Side-chain changes in a minibinder against a G(s) alpha-like protein

The starting design was a 79-residue helical minibinder lying against a mostly helical, acidic patch of a guanine nucleotide-binding protein G(s) subunit alpha-like from Bilateria. The structures here, and every effect on binding, came from computer prediction rather than measurement.

Target sequence: MRILHVSGFTEEEKKEKIESIKKNIRDAILTISDAMSTLVPPVPLENPENQWRVDYMQDVASSLNFDYPSEFYQHTEALWKDKGVQAAYERSNEYQLIDCAKYFLDRVSIIKQPDYTPTEQVIIQMCFN

Starting design: EALTEDDGMFIRYMRHMAAQMLEEALREAGLDGPGAASRAFRRRLYRRIARRRFRRMLRKYARQGLPREARLARRLLRQ

A model of the two together, with the target as the first chain:
Amino acid sequence: MRILHVSGFTEEEKKEKIESIKKNIRDAILTISDAMSTLVPPVPLENPENQWRVDYMQDVASSLNFDYPSEFYQHTEALWKDKGVQAAYERSNEYQLIDCAKYFLDRVSIIKQPDYTPTEQVIIQMCFN
Amino acid sequence: EALTEDDGMFIRYMRHMAAQMLEEALREAGLDGPGAASRAFRRRLYRRIARRRFRRMLRKYARQGLPREARLARRLLRQ
Repeated sequence: MRILHVSGFTEEEKKEKIESIKKNIRDAILTISDAMSTLVPPVPLENPENQWRVDYMQDVASSLNFDYPSEFYQHTEALWKDKGVQAAYERSNEYQLIDCAKYFLDRVSIIKQPDYTPTEQVIIQMCFN
Repeated sequence: EALTEDDGMFIRYMRHMAAQMLEEALREAGLDGPGAASRAFRRRLYRRIARRRFRRMLRKYARQGLPREARLARRLLRQ
């Protein structure tokens, strides 16, 4: 529909953006969790029981054929609530992290839904990545 | 000894990694093509790979003071 370009994005464009949003979330949580062990001084997890979730990110979520199962979002949400992960995020000036990391990580509960459709505001936010 | 949802996710993670290591081992050996390795061979190789991996993870999590994860890794070794 021609009006779609005047009022927003096509359905195919939205699907492509959803995949990019998922990739941004994955890349962000991977980068932050890796930084926890590589920063000097390193940043410990607040809850040591979250260690296997970090291991999952490094072992499973890093794969080339990763398909974003529901477990990924559960791990991401649990890690993002961990104050050690947040502390590593706050030191992002000491490593390379995408600018939109917090924006998308704050919204995982919405993005994980199977019927999720990004708004124009979300798509504009991706442009400042 | 009831398993939580988190316990189930951990067990799936551990099995997923063993399965990935099997597929990599088969690829390195040139046995990843259709019919290149029998089901019996694949099961024997999986059990060897899985036992080694789960033992390593048991030691890791026990050393890190994570008794739940160590217990689950030990449960997997019994299977």

The binder's first helix ran across the site, with Met9 and Phe10 against target Trp52 and Tyr13 against the stretch from target Asp55 to Val60. From the second helix, binder Arg53 and Lys60 formed salt bridges with target Asp59 and Asp55, respectively. A loop and the third helix covered the area around target Glu49. Each mutant was made from, and compared with, the best design so far, called the working design. All changes were in the binder, and residues belong to it unless marked as the target's.

The first mutant combined R12Y, Y13L and Q64M. Arg12 had a salt bridge with target Glu71, and Gln64 grazed target Gln51. Tyr13 lay against target Asp55, Tyr56, Asp59 and Val60 and hydrogen-bonded to that Asp59. The mutant was predicted to bind far worse and was dropped. It had no reliable pose, perhaps because tyrosine lacks arginine's charge and leucine lacks tyrosine's hydroxyl.

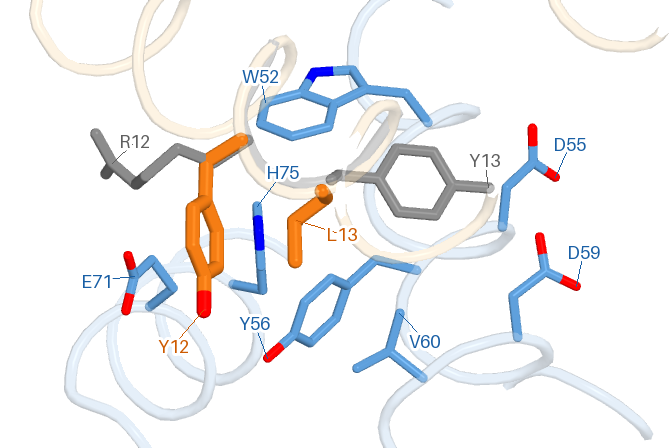
Y13L and R12Y overlaid on the earlier pose near target Asp59 and Glu71, with old side chains gray, new ones orange and target residues blue. Each close-up shows one of several predicted models, with close polar atoms joined by dashes; the text goes by what most predictions agree on, which may be fewer bonds.

Next came Q20E and E69F. Gln20 only brushed target Asp59, while Glu69 rested on target Trp52, close to the like charge of target Glu49. This pair was predicted to bind better and became the working design. Glu20 made no lasting contact, and Phe69 kept the packing on target Trp52. Elsewhere, Asp6 gained contact with that tryptophan, Met9 reached target His75, and Tyr13 hydrogen-bonded to the backbone of target Asp55. Relief of charge repulsion at position 69 is a plausible reason, though the changes were not separated.

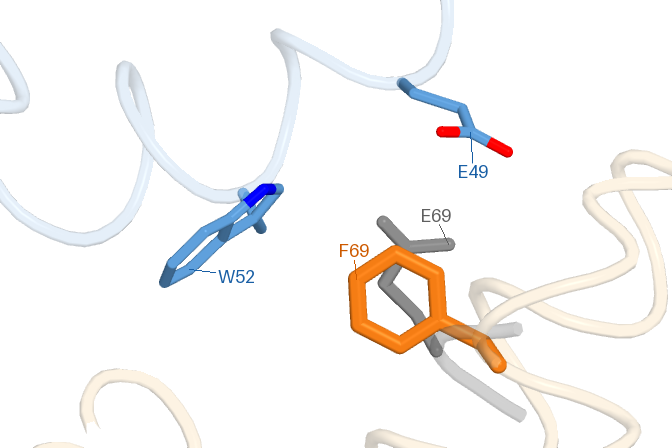
E69F beside target Glu49 and Trp52.

D6W and M9Y altered the start of the first helix. Asp6 touched target Trp52 and paired with target Arg53, and Met9 nestled among target Trp52, Glu71, Gln74 and His75. Binding was predicted to be much worse, so neither was kept. No dependable placement emerged. The salt bridge could no longer form, and two bulky rings may have crowded the site.

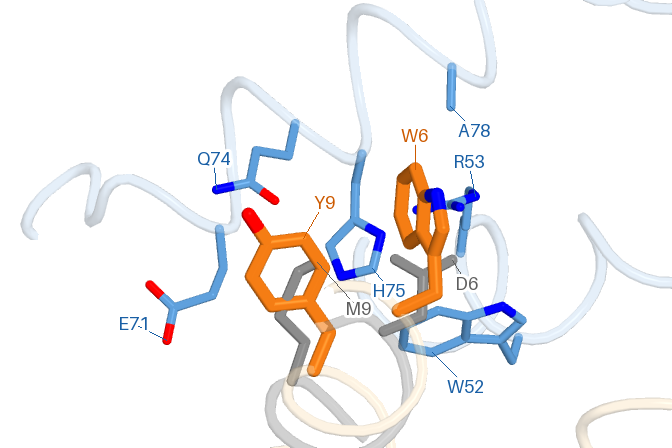
M9Y and D6W overlaid on the earlier pose, with target Trp52, Arg53, Glu71 and His75.

M9P replaced the same methionine, while M17Q replaced one lying against target Asp59. The mutant was predicted to bind far worse and was discarded. Its position on the target was uncertain. Proline cannot match methionine's reach and lacks the backbone NH that a helix uses, making it the likelier culprit.

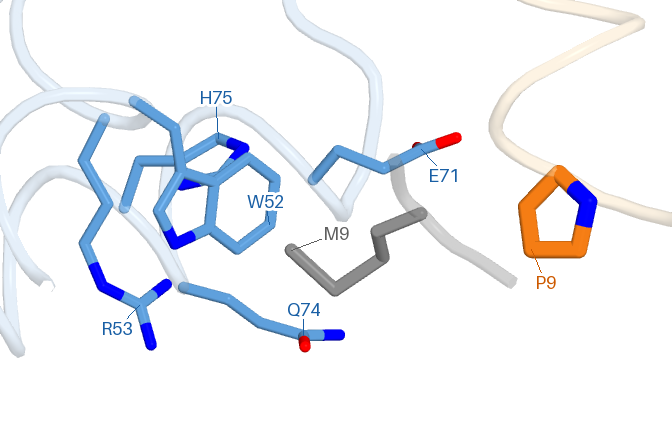
M9P overlaid on the earlier pose, among target Trp52, Glu71, Gln74 and His75.

E20M and F69R revisited Glu20, which had no stable partner, and Phe69, which leaned on target Trp52. The result was predicted to bind better, and both changes were carried forward. Met20 lightly touched target Asp59. Arg69 stayed against target Trp52 and formed a salt bridge with target Glu49, while Arg68 lost its own bridge to that residue. Tyr61 gained packing on target Asp55, and Tyr13 lost its backbone hydrogen bond. Arginine probably suited this spot because it can lie along a ring while pairing with an acid, although removing the negative charge at position 20 may also have helped.

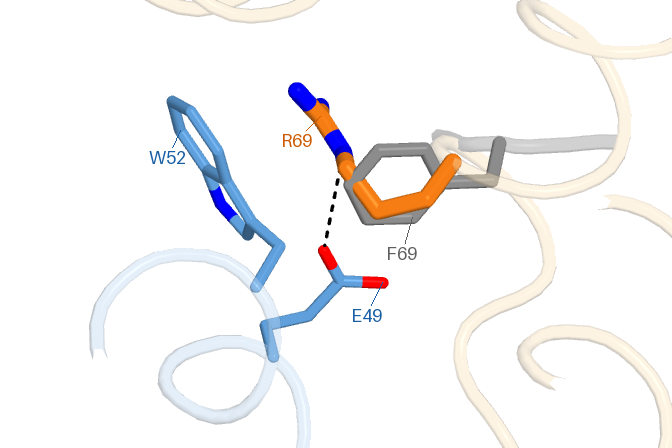
F69R with target Glu49 and Trp52.

F10Y added a hydroxyl to a ring that sat on target Trp52, and G65H replaced a loop glycine with no regular target contact. Predicted binding was far worse, and the working design stayed as it was. Tyr10 still met the tryptophan and His65 found no steady partner, but Tyr61 lost its packing on target Asp55 and Leu66 its contact with target Gln51. These modest losses hardly explain so large a drop. The loop may have needed glycine's flexibility, or the hydroxyl may have fitted poorly.

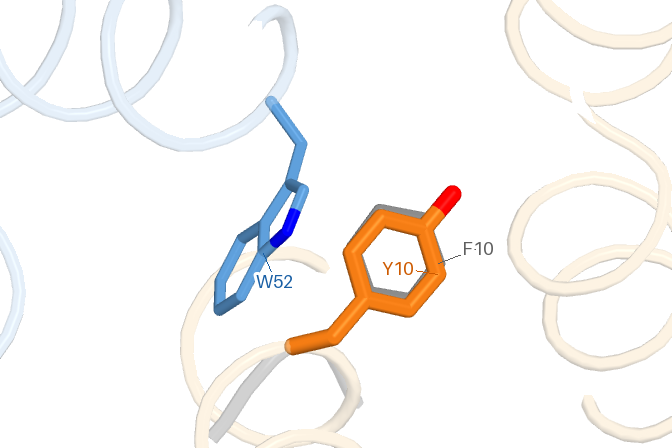
F10Y next to target Trp52.

M9V, F10L and H16N shrank three side chains. Met9 and Phe10 both contacted target Trp52, and His16 rested on target Val60. This mutant was predicted to bind much worse and was set aside. It could not be placed with confidence, possibly because the smaller residues left too little surface to pack.

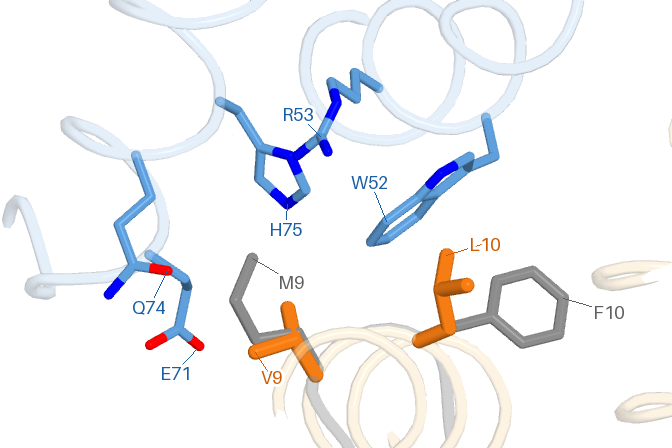
M9V and F10L overlaid on the earlier pose, near target Trp52, Gln74 and His75.

F10Y appeared again, with Y61K and R68N. Like Phe10, Tyr61 lay against target Trp52, and it also packed on and hydrogen-bonded to target Asp55. Arg68 by now only skimmed target Glu49. The combination was predicted to bind far worse and was not retained. With no trustworthy pose, one can only infer that lysine's charge was a poor substitute for a ring, or that Tyr10 was again unwelcome.

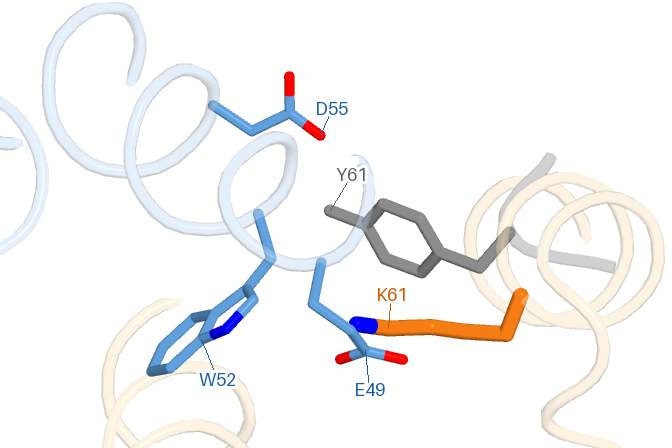
Y61K overlaid on the earlier pose, beside target Glu49, Trp52 and Asp55.

Y13H, L66Y and R69H spanned the interface. Tyr13 hydrogen-bonded to target Asp59, Leu66 covered target Pro48, Glu49, Gln51 and Trp52, and Arg69 paired with target Glu49. The mutant was predicted to bind much worse and was rejected. Its pose was unresolved. Histidine is shorter than either residue it replaced and usually neutral, so both polar interactions may have suffered.

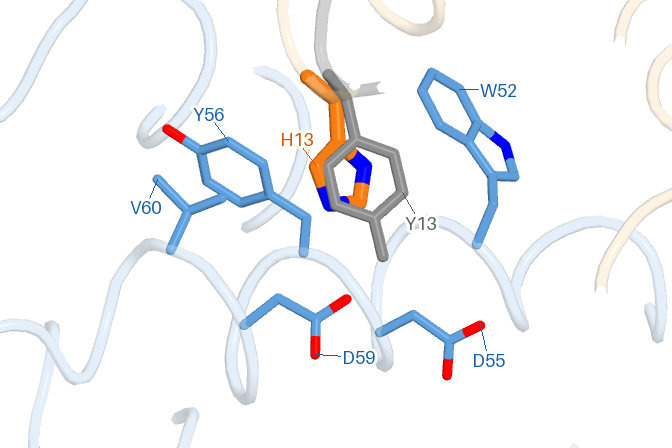
Y13H with target Asp55, Tyr56, Asp59 and Val60.

R12Y returned alongside M17I and R69N. Arg12 now made only slight contact with target Glu71, Met17 lay on target Asp59, and Arg69 bridged to target Glu49. Binding was predicted to be far worse, and none was adopted. No clear binding mode appeared. Removing two positive charges facing an acidic surface is one possible cause.

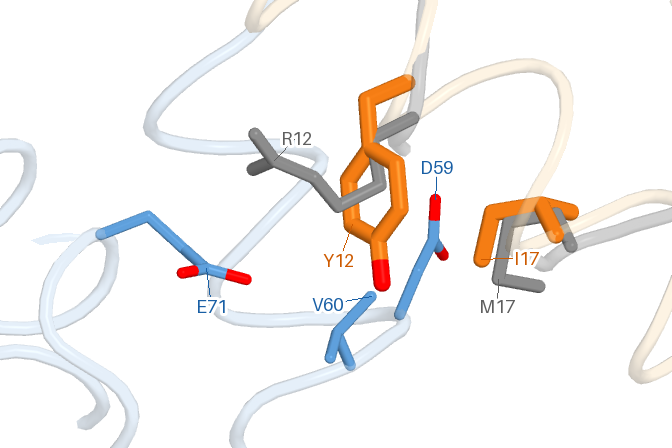
M17I and R12Y near target Asp59, Val60 and Glu71.

Y13I was paired with R69E, exchanging the tyrosine at target Asp59 and the arginine at target Glu49. The pair was predicted to bind far worse and was abandoned. There was no convincing pose. Glutamate presumably restored the original repulsion, but the starting design had tolerated it, which casts suspicion on the loss of Tyr13 as well.

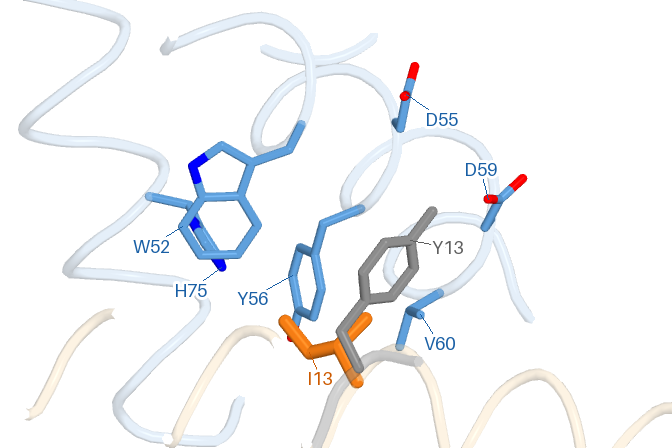
Y13I overlaid on the earlier pose, by target Asp55, Tyr56, Asp59 and Val60.

M17H, M57A and R68Q were tried together. Met17 lay against target Asp59, while Met57 and Arg68 had only glancing contacts with target Asp55 and Glu49, respectively. The mutant was predicted to bind better and took over as the working design. His17 maintained the contact with target Asp59, and Ala57 and Gln68 had no consistent partners. Met20 settled onto target Val60, while Leu66 left target Gln51. A polar ring may suit an aspartate neighbor better than methionine does, but no single change can take the credit.

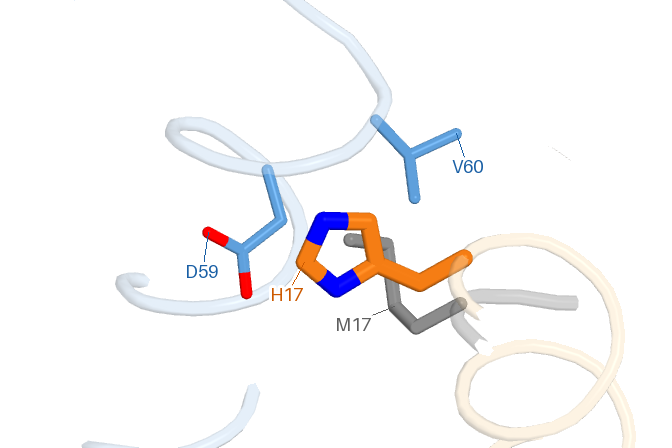
M17H beside target Asp59 and Val60.

K60V and Y61I both concerned target Asp55, which received a salt bridge from Lys60 and a hydrogen bond from Tyr61. Predicted binding was much worse, so both were dropped. The mutant found no reliable position. Neither branched hydrocarbon can donate a side-chain hydrogen bond, which probably left the aspartate poorly satisfied.

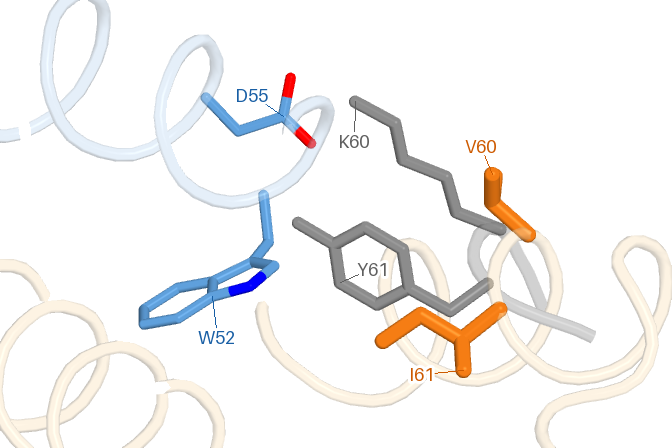
Y61I and K60V overlaid on the earlier pose, with target Trp52 and Asp55.

Another mutant carried Y13M, K60Y and L66V. Tyr13 was hydrogen-bonding to target Asp59 and once more to the backbone of target Asp55, Lys60 paired with that Asp55, and Leu66 rested on target Pro48 and Glu49. It was predicted to bind far worse and was not kept. Its placement was doubtful, plausibly reflecting the loss of both a hydroxyl and a charge aimed at the target's aspartates.

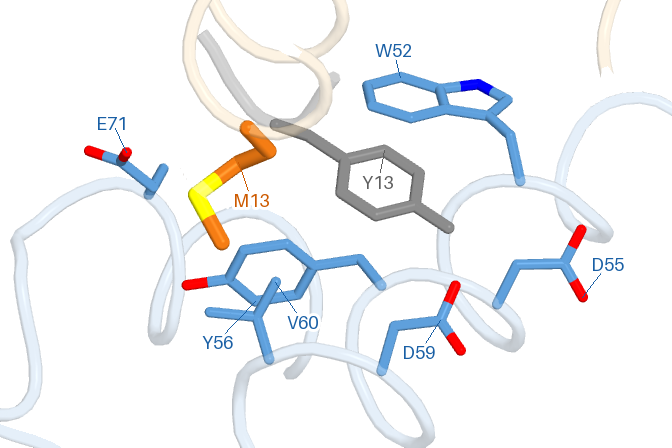
Y13M overlaid on the earlier pose, near target Asp55, Tyr56, Asp59 and Val60.

Y13W, H16Y and R69Y introduced aromatic rings. Tyr13 and His16 both touched target Val60, and Arg69 contacted target Glu49 and Trp52. This set was predicted to bind much worse and was discarded. No firm pose was found. Tryptophan may have been unable to reproduce tyrosine's fit and hydrogen bonds, and Tyr69 could not form a salt bridge.

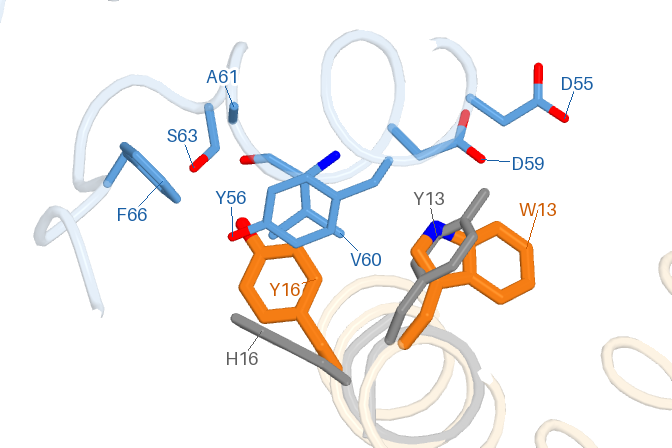
Y13W and H16Y overlaid on the earlier pose, by target Tyr56, Asp59, Val60 and Ser63.

Y13K and L66H replaced the tyrosine between target Asp55 and Asp59 and the leucine on target Pro48 and Glu49. The mutant was predicted to bind far worse, leaving the working design unchanged. It lacked a credible pose. Lysine complements aspartate in charge, but probably could not supply the ring's packing, and histidine made the loop contact more polar.

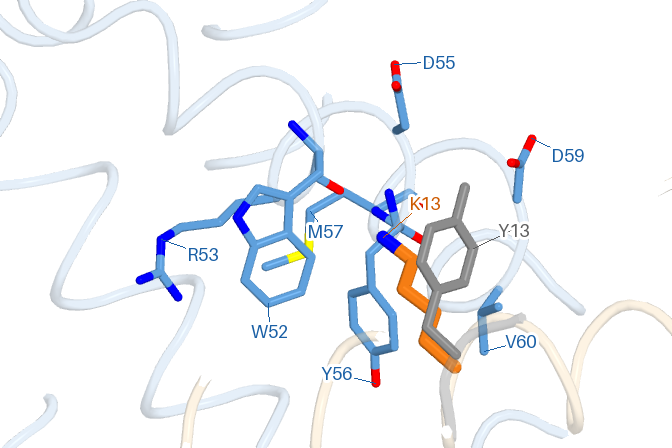
Y13K overlaid on the earlier pose, with target Asp55, Tyr56, Asp59 and Val60.

F10Q, Y13R and K60H changed the residues contacting target Trp52, Asp59 and Asp55, respectively. Binding was predicted to be much worse, and the changes were rejected. The complex was again ill-defined. Arginine's charge apparently did not make up for losing two aromatic rings and the lysine salt bridge.

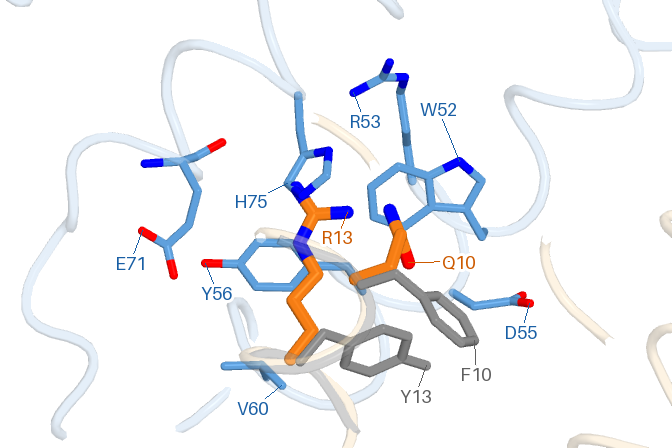
Y13R and F10Q overlaid on the earlier pose, near target Trp52, Asp55, Tyr56 and Val60.

The best design overall was therefore the one that gained M17H, M57A and R68Q, and it also differed from the start by Q20M and E69R. It was predicted to bind far better than the starting design, with a confidently modelled interface.

Final design: EALTEDDGMFIRYMRHHAAMMLEEALREAGLDGPGAASRAFRRRLYRRIARRRFRRALRKYARQGLPQRARLARRLLRQ

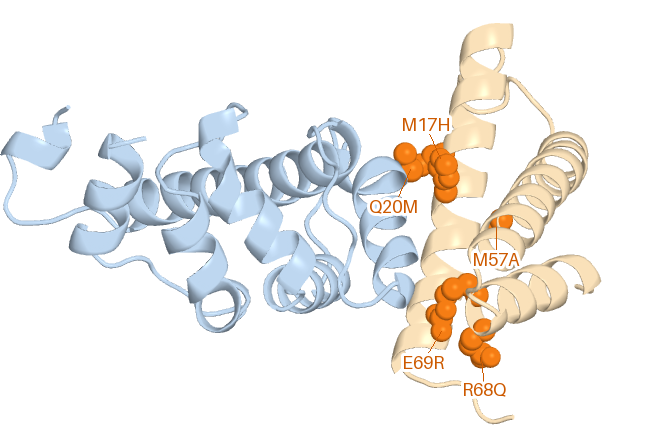
The whole final complex, with the target pale blue, the binder pale orange and side chains that differ from the start as orange spheres.

For this target, the predictions favor a binder that covers target Trp52 and offers polar partners to the acids around it. The covering came from a flexible methionine at position 9 and aromatic rings at Phe10 and Tyr61, with Leu66 on nearby target Pro48 and Glu49. Tyr13 combined packing with hydrogen bonding, and every mutant that replaced it was predicted to bind far worse, though each carried other changes too. His16, His17 and Met20 extended the contact over target Asp59 and Val60, and Glu5 hydrogen-bonded to target Gln74.

The favored charges were complementary: binder Arg53 to target Asp59, Lys60 to target Asp55, Arg12 to target Glu71, Asp6 to target Arg53, and Arg69 to target Glu49. The predictions argue against an acid at position 69, against stripping the polar partners from target Asp55, and against resizing the central packing residues. Because changes always came in groups, these preferences are inferences. The predicted gains came from mutants that kept the center intact and varied positions 17, 20, 57, 68 and 69 around it.